Fitting a nanobody to a Lactobacillales regulatory protein

How do you cover a protein surface where oily side chains sit beside polar and charged ones? A binder has to bury the former while leaving the latter either a partner or access to water. The target here, a transcriptional regulatory protein from Lactobacillales, poses that problem across a largely helical face and a neighbouring loop.

Target sequence: AATNILIVEDDPMVQFIHRNYLEKIGTFDTIYSSETIADAKKLLASRSIQLVLLAIRLKDGNGIDFLTDLRRTKQTVDVILITAANEVNIVNDALHLGVIDYLIKPFTLERFEKSIQRYRTK

Starting nanobody sequence: QLQLVESGGGLVQAGGSMRLSCAASGSISGYIMGWHRQAPGKQRELVAAISSRGHEYDDSVKGRFTISRDNTKNTVYLQMNSLKVEDTAVYYCARLSESIIYEFDYWGQGTQVTVSS

Modelled complex:
């Protein structure tokens, strides 16, 4: 089955790095990218996306608020949160929203692959 | 242990061009390589990155800088055109860590680029 991922991250260099690691892992069909919540919403509405890699801080808002909106509208897309160490308290509020995993920057490639494997084996 | 040596820096007038080279002591094939810069009083920033699948630039240099690589010579290049005084910095070549995402684990000593008005 097709597995398409969306990277929601406002830094284009971070986007490039994520894309390259995801492509090395090689388990995804299409990797979409969005620098904003607004563009992420458009992509989710117009494309088949099964997994979202979601940053908490974005140019046009908070990734947790975005996730909250997705769950209020009954979207059940799987989400992996990426957070900075100083945002860990915010992650506690997000855990009840149903995420596959959350990753605290910096993290190892091994930890990243483990999050992907958790998605694949659910 | 990988060693990276930058060269090609120097003094250049605004509007000019300069090409930096980064010679690696071992293979860079399959790795993400980056050019960073650190201006006086500022934090080091990644301005260009390249992999076997493509490249990306910071918005401040997009359209003016071109990163490239020659895997047979284990060398990464940064062609800098339309240079501005704001491009004045020490430029560093680095290799992205295979084990810690977002971190570069091998760095060169840097080469100074000075852009005069």
């Amino acid at each position: 089955a097709a597995t398409n991922i969306l990277i929601v991250e406002d830094d284009p260099m971070v986007q490039f790095i994520h894309r390259n690691y995801l492509e090395k892992i090689g388990t995804f069909d299409t990797i979409y990218s969005s620098e904003t919540i607004a563009d992420a919403k458009k992509l989710l509405a117009s494309r088949s996306i099964q997994l979202v890699l979601l940053a908490i801080r974005l140019k046009d808002g908070n990734g947790i608020d975005f996730l909250t909106d997705l769950r209020r509208t009954k979207q059940t897309v799987d989400v992996i949160l990426i957070t900075a160490a100083n945002e860990v308290n915010i992650v506690n509020d997000a855990l009840h929203l149903g995420v596959i995993d959350y990753l605290i920057k910096p993290f190892t490639l091994e930890r990243f692959e483990k999050s992907i494997q958790r998605y694949r084996t659910k | 242990q990988l060693q990276l040596v930058e060269s090609g820096g120097g003094l250049v007038q605004a509007g000019g061009s300069m090409r930096l080279s980064c010679a690696a002591s071992g293979s860079i094939s399959g790795y993400i390589m980056g050019w960073h810069r650190q201006a006086p009083g500022k934090q080091r920033e990644l301005v260009a990155a390249i992999s076997s699948r493509g490249h990306e630039y910071d918005d401040s240099v997009k359209g003016r800088f071109t990163i490239s690589r020659d895997n047979t010579k284990n060398t990464v290049y940064l062609q800098m055109n339309s240079l501005k005084v704001e491009d004045t910095a020490v430029y560093y070549c680095a290799r992205l860590s295979e084990s810690i995402i977002y971190e570069f684990d091998y760095w060169g000593q840097g080469t100074q680029v000075t852009v005069s008005s």

No experiments were used; the structures and binding effects are all computational predictions. Numbering is sequential along each chain, with no antibody scheme applied.

The nanobody has three binding loops. At the start, CDR1 meets target Asn20 and Lys24, CDR2 lies around target Phe16, and CDR3 reaches from target Ile17 and Tyr21 to the loop holding target Phe107. Every edit is made in the binder, and each variant is compared with the parent, the best design so far.

Binder Glu56, in CDR2, rests against target Pro12, Met13 and Phe16. Does binding go down after changing glutamate 56 to valine?

Prediction: No, it goes up, and this variant becomes the parent. Valine touches the same three residues. All are nonpolar, so the likely benefit is covering them without pulling a carboxylate out of water.

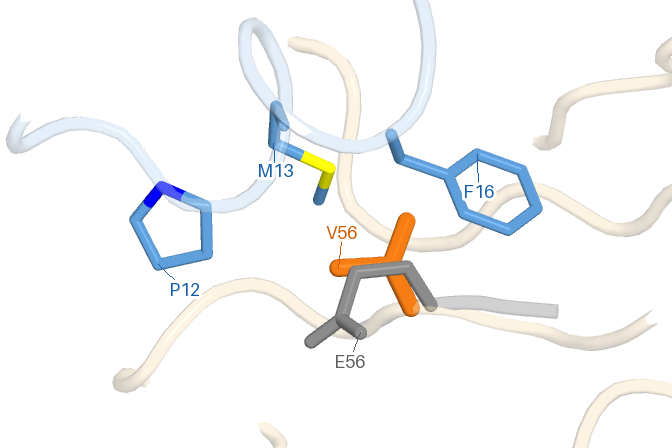
Glutamate 56 to valine, with the old side chain gray, the new one orange, and target Pro12, Met13 and Phe16 blue. These views use one predicted model apiece and draw its polar contacts as dashes; the text counts only contacts that most of the models share.

Val56 now covers that patch, while binder Ile101 in CDR3 nestles among target Tyr21, Phe107, Thr108, Leu109 and Phe112, hydrogen bonding backbone to backbone with Phe107. What do valine 56 to phenylalanine and isoleucine 101 to asparagine do to affinity?

Prediction: They reduce it greatly. The binder adopts another pose, with Phe56 on target Ile17 and Asn101 only grazing target Arg19. Losing a hydrophobic anchor at 101 is a plausible cause, though the edits are not separated.

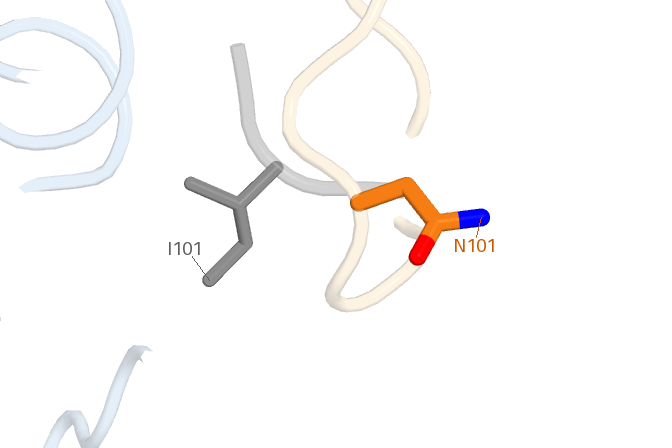
Isoleucine 101 to asparagine, with the parent laid onto the variant's pose.

Binder Tyr31 in CDR1 has no lasting target contact, and Ser99 in CDR3 shares a backbone hydrogen bond with target Leu109. Which way do tyrosine 31 to alanine and serine 99 to arginine shift affinity?

Prediction: Neither way appreciably, so the parent stays. Arg99 keeps the bond, which needs no particular side chain, and binder Tyr102 picks up target Val14.

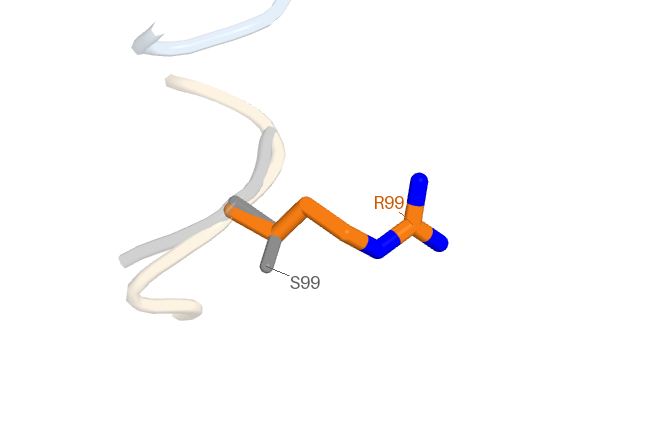
Serine 99 to arginine in close-up.

Binder Ser51 in CDR2 lies against target Phe16, whereas Glu103 in CDR3 has no regular partner. Are serine 51 to phenylalanine and glutamate 103 to valine expected to increase affinity?

Prediction: No; a large decrease is expected. Phe51 reaches target Phe16, Asn20 and Lys24, but binder Leu96 loses target Tyr21. The ring may be too bulky here, although the edit at 103 could also contribute.

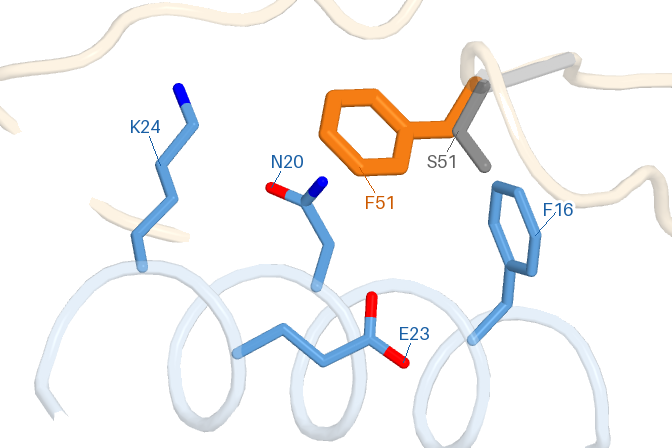
Serine 51 to phenylalanine, with target Phe16, Asn20, Glu23 and Lys24.

Binder Glu98 in CDR3 forms a salt bridge with target Lys24, and Val56 sits on its nonpolar patch. Should valine 56 to tyrosine with glutamate 98 to histidine count as a gain of binding?

Prediction: No, it is a large loss. No reliable pose emerges, so new contacts cannot be read. Removing the salt bridge, enlarging residue 56, or both may be responsible.

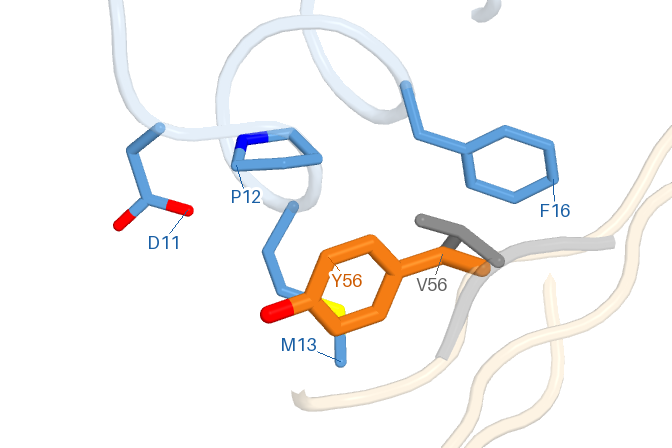
Valine 56 to tyrosine, laid onto the parent's pose beside target Asp11, Pro12, Met13 and Phe16.

Binder Ile50 in CDR2 only brushes target Phe16, part of the patch under Val56. Could isoleucine 50 to tryptophan and valine 56 to phenylalanine weaken the interaction?

Prediction: Unlikely; it should stay similar, and neither edit is kept. Trp50 remains marginal and Phe56 covers the same patch, while other contacts come and go. That phenylalanine is tolerated here points toward Asn101 as the trouble in the earlier pair.

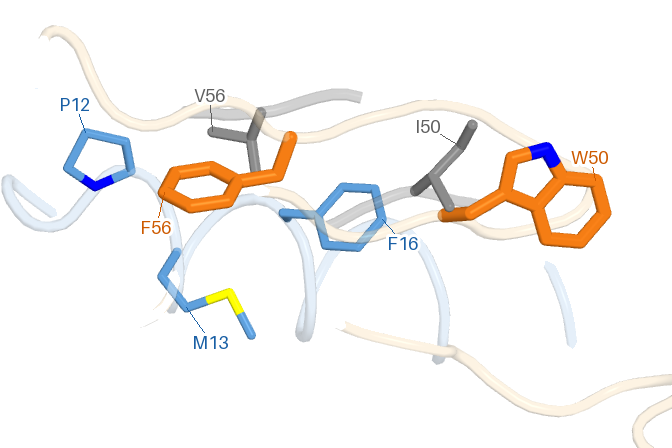
Valine 56 to phenylalanine and isoleucine 50 to tryptophan, with target Pro12, Met13 and Phe16.

In CDR2, Arg53 makes a salt bridge with target Glu23, and Asp58 skims target Met13. Does binding fall after changing arginine 53 to histidine and aspartate 58 to serine?

Prediction: No, it stays about level, and the parent is retained. His53 still touches Glu23 without the salt bridge, and Ser58 remains peripheral. The charge pair may be worth little, as is common where water competes.

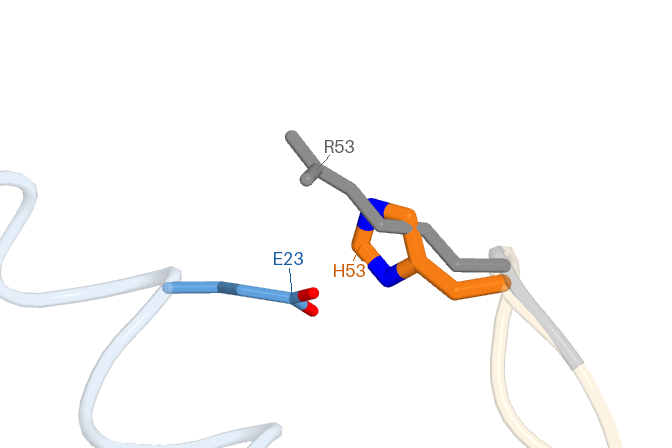
Arginine 53 to histidine, with target Glu23.

Binder Ser51 touches target Phe16, and Ser99 bonds to the backbone of target Leu109. What happens to affinity with serine 51 to asparagine and serine 99 to arginine?

Prediction: It rises, and both edits pass into the parent. Both residues keep their contacts, and Asn51 adds a hydrogen bond to target Asn20. Binder Ile32 also gains target Ile17, and binder Tyr102 gains target Val14. The amide's longer reach is an appealing explanation, since Arg99 appeared earlier in a neutral pair, but neither edit is tested alone.

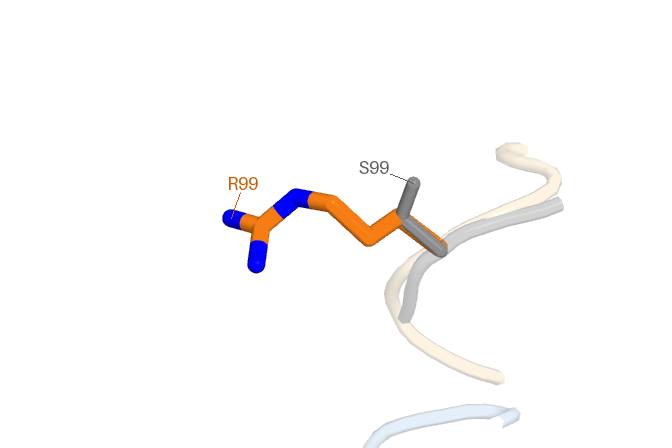
Serine 99 to arginine in close-up.

Binder Ile32 in CDR1 now lies across target Phe16, Ile17 and Asn20. In which direction does isoleucine 32 to histidine move affinity?

Prediction: Sharply downward. Histidine has the same neighbours, but binder Asn51 loses its bond to target Asn20, and binder Arg53 comes near the like charge of target Arg19. A rigid polar ring probably suits this mostly greasy spot poorly and unsettles the contacts around it.

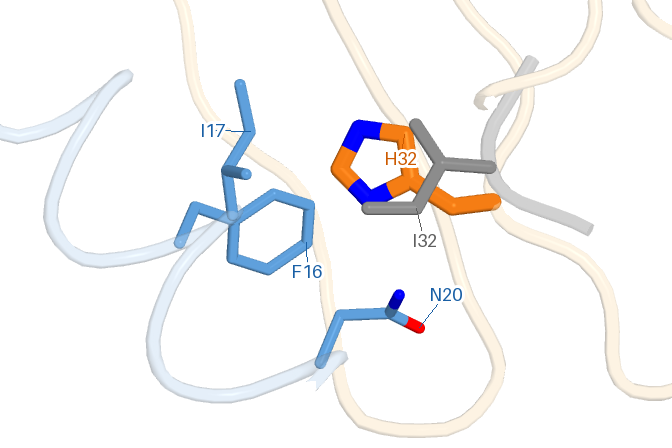
Isoleucine 32 to histidine, with target Phe16, Ile17 and Asn20.

The parent keeps Ile32 on those three residues, while its Phe104 in CDR3 makes no consistent contact. Should we expect higher affinity from isoleucine 32 to methionine and phenylalanine 104 to tryptophan?

Prediction: Yes, an increase is expected, and this is the new parent. Met32 touches the same trio, and Trp104 still has no steady partner. Flexible, nonpolar methionine may fit more comfortably, but the contacts do not explain the gain or assign it to either edit.

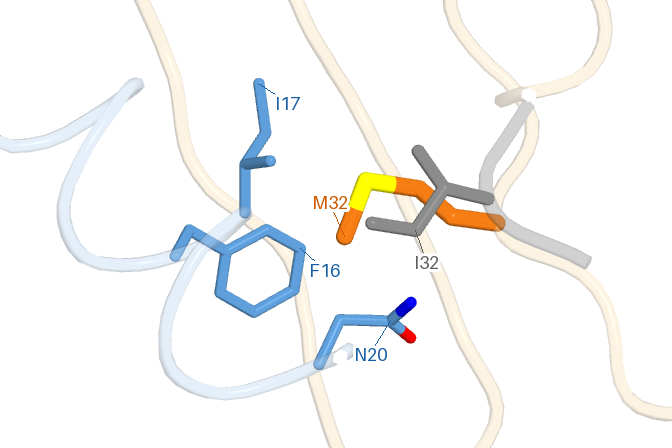
Isoleucine 32 to methionine, with target Phe16, Ile17 and Asn20.

Binder Asn51 touches target Phe16 and bonds to target Asn20, while Val56 covers target Pro12, Met13 and Phe16. Is asparagine 51 to serine with valine 56 to arginine a gain-of-binding variant?

Prediction: No, it is about neutral and is not kept. Ser51 gives up the hydrogen bond. Arg56 lies along Met13 and Phe16 and bonds to the backbone of Pro12, though near the positive target Arg19. Its long hydrocarbon stem may stand in for valine, with gains and losses cancelling.

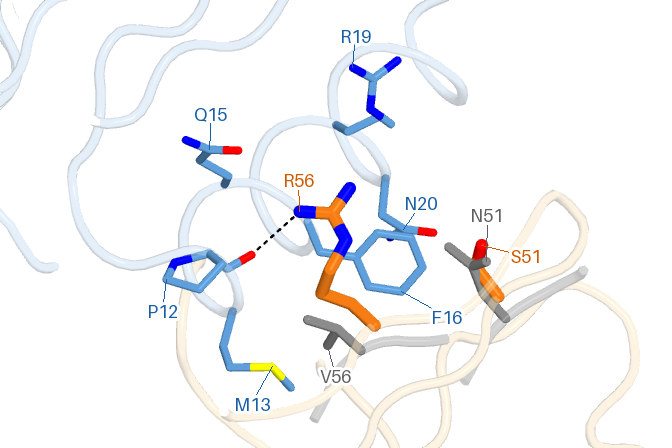
Valine 56 to arginine and asparagine 51 to serine, with target Pro12, Met13, Phe16, Arg19 and Asn20.

Binder Met32 spans target Phe16, Ile17 and Asn20, and His55 in CDR2 just reaches Phe16. Could methionine 32 to glutamate and histidine 55 to isoleucine weaken binding?

Prediction: Yes, they likely do. Glu32 retains only Phe16, Ile55 stays marginal, and binder Asn51 loses its hydrogen bond. As with histidine at 32, a polar group on nonpolar surface is the suspect, though here it is not isolated.

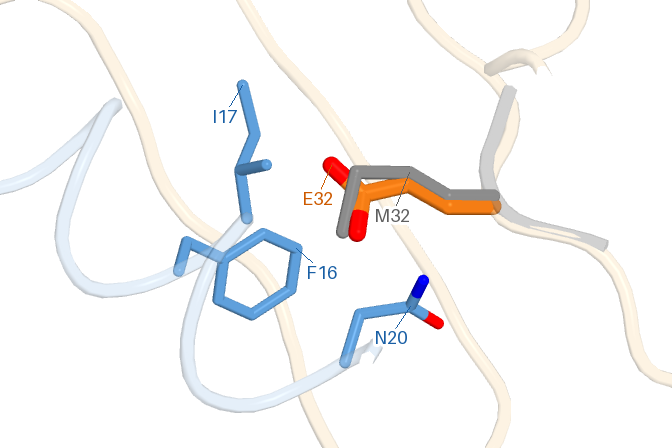
Methionine 32 to glutamate, with target Phe16, Ile17 and Asn20.

Binder Met32 and Val56 cover neighbouring patches that share target Phe16. Does binding drop after changing methionine 32 to isoleucine and valine 56 to tyrosine?

Prediction: Yes, it drops. Both positions keep their partners, and although binder Glu98 no longer rests against target Lys24, new contacts form with target Met13 and Val14. The contacts give no clear reason, and either edit could carry the cost.

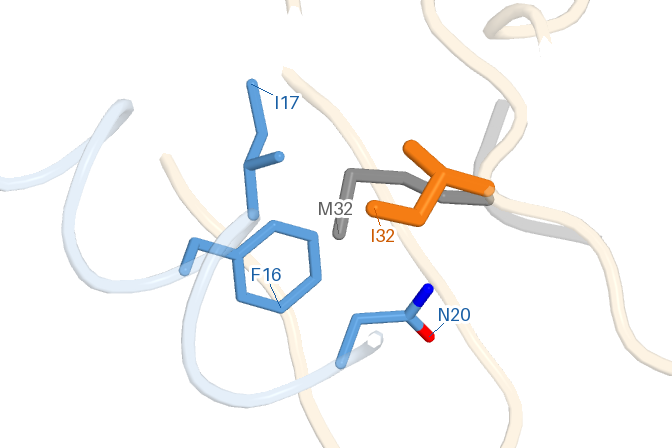
Methionine 32 to isoleucine, with target Phe16, Ile17 and Asn20.

Binder Tyr57 in CDR2 grazes target Met13, and the backbone of Ser97 in CDR3 hydrogen bonds to target Tyr21. How do tyrosine 57 to arginine and serine 97 to phenylalanine affect affinity?

Prediction: They reduce it severely. Phe97 keeps the bond, while Arg57 bonds to the backbone of target Pro12 and lies on target Met13 and Phe16. Binder Met32, Asn51 and Val56 each lose a contact, suggesting that the new arrangement displaces a better one.

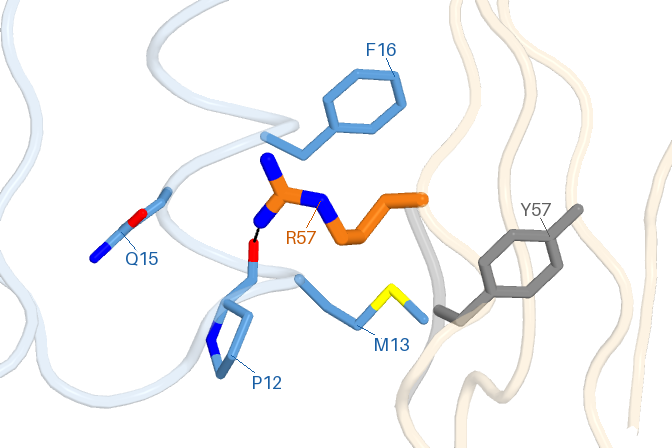
Tyrosine 57 to arginine, with the parent laid onto the variant's pose beside target Pro12, Met13, Gln15 and Phe16.

Binder Leu96 in CDR3 leans on target Tyr21. Which way does leucine 96 to glycine shift affinity?

Prediction: Far downward, with no dependable pose to inspect. Glycine removes the nonpolar side chain and frees the backbone, so both the packing and the shape of CDR3 may suffer.

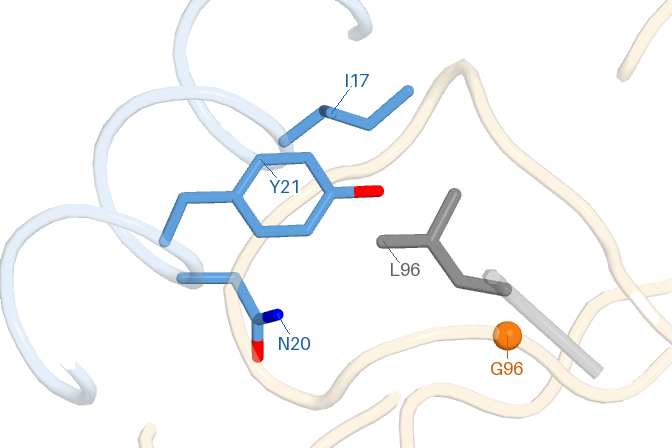
Leucine 96 to glycine, laid onto the parent's pose beside target Ile17, Asn20 and Tyr21.

Binder Met32 covers target Phe16, Ile17 and Asn20, while Ile100 in CDR3 lightly brushes target Tyr21 and Pro106 through Thr108. Are methionine 32 to leucine and isoleucine 100 to arginine expected to raise affinity?

Prediction: No; little change is expected, and the parent stands. Leu32 keeps all three partners and Arg100 stays at the fringe. Leucine probably supplies much the same nonpolar surface as methionine.

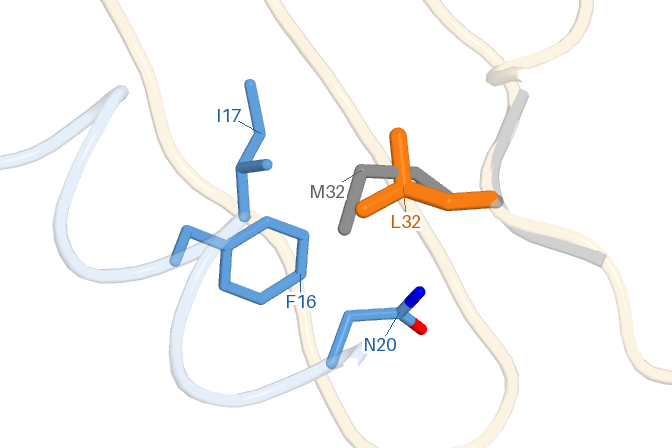
Methionine 32 to leucine, with target Phe16, Ile17 and Asn20.

Binder Gly54 in CDR2 scarcely meets target Phe16, which Val56 covers along with target Pro12 and Met13. Do glycine 54 to leucine and valine 56 to tyrosine amount to a gain of binding?

Prediction: No, the variant loses binding. Tyr56 keeps the patch and Leu54 reaches target Phe16 and Arg19, while binder Asn51 loses Phe16. Every variant with Tyr56 has fared worse, which casts suspicion on it, although it always comes with another edit.

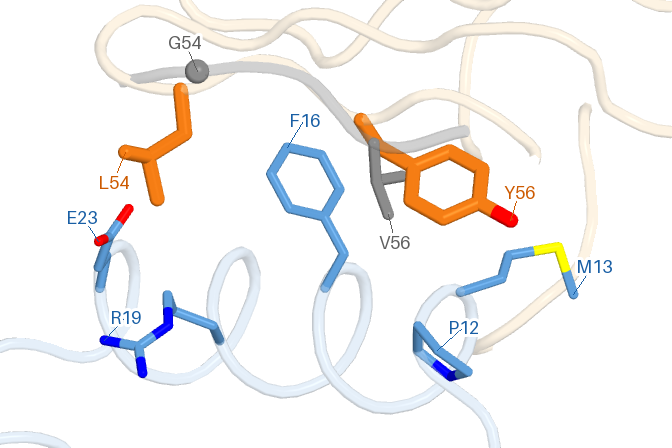
Valine 56 to tyrosine and glycine 54 to leucine, with target Pro12, Met13, Phe16, Arg19 and Glu23.

The parent still has Gly54 at the edge of target Phe16. Could glycine 54 to arginine weaken the interaction?

Prediction: Unlikely; it should stay similar, and the edit is not kept. Arg54 touches target Phe16 and Arg19 and forms a salt bridge with target Glu23. Repulsion from Arg19, and binder Asn51 losing Phe16, may offset that gain.

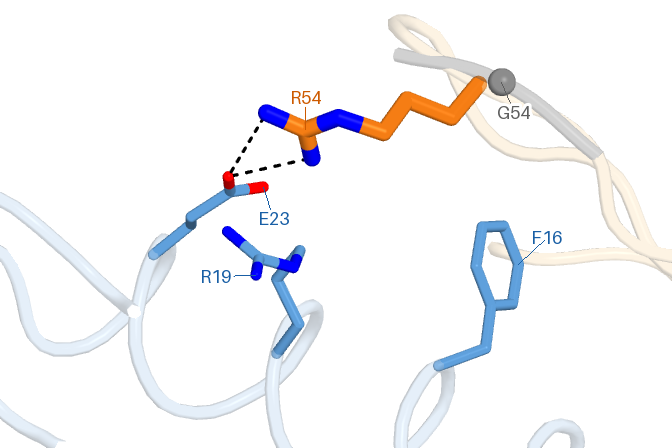
Glycine 54 to arginine, with target Phe16, Arg19 and Glu23.

The best design overall carries isoleucine 32 to methionine, serine 51 to asparagine, glutamate 56 to valine, serine 99 to arginine and phenylalanine 104 to tryptophan. It is predicted to bind far better than the start, with a confidently modelled interface.

Final sequence: QLQLVESGGGLVQAGGSMRLSCAASGSISGYMMGWHRQAPGKQRELVAAINSRGHVYDDSVKGRFTISRDNTKNTVYLQMNSLKVEDTAVYYCARLSERIIYEWDYWGQGTQVTVSS

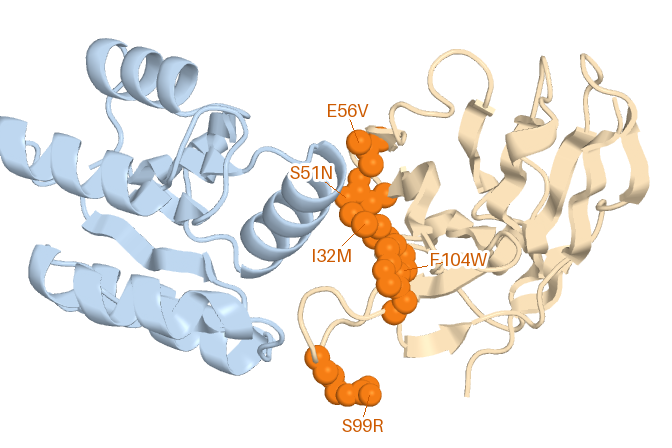
The whole final complex, with the target pale blue, the binder pale orange, and side chains that differ from the start as orange spheres.

The predictions favor a binder that covers this target's nonpolar surface with well-fitted nonpolar side chains. That means valine at 56 over target Pro12, Met13 and Phe16, methionine or leucine at 32 over target Phe16 and Ile17, leucine at 96 on target Tyr21, and isoleucine at 101 among target Tyr21, Phe107, Leu109 and Phe112. Around these, the favored design pairs binder Asn51 with target Asn20 and binder Glu98 with target Lys24, and makes backbone hydrogen bonds from binder positions 30, 97, 99 and 101. Binder Tyr102, bonded to target His18, is never varied.

The predictions argue against glutamate at 56, histidine at 32 and glycine at 96. Less certainly, because the evidence comes from paired edits, they discourage glutamate at 32, tyrosine at 56, a bulky ring at 51 and a polar residue at 101. Salt bridges to target Glu23 appear to earn little, and extra contacts are best avoided when they cost the packing already in place.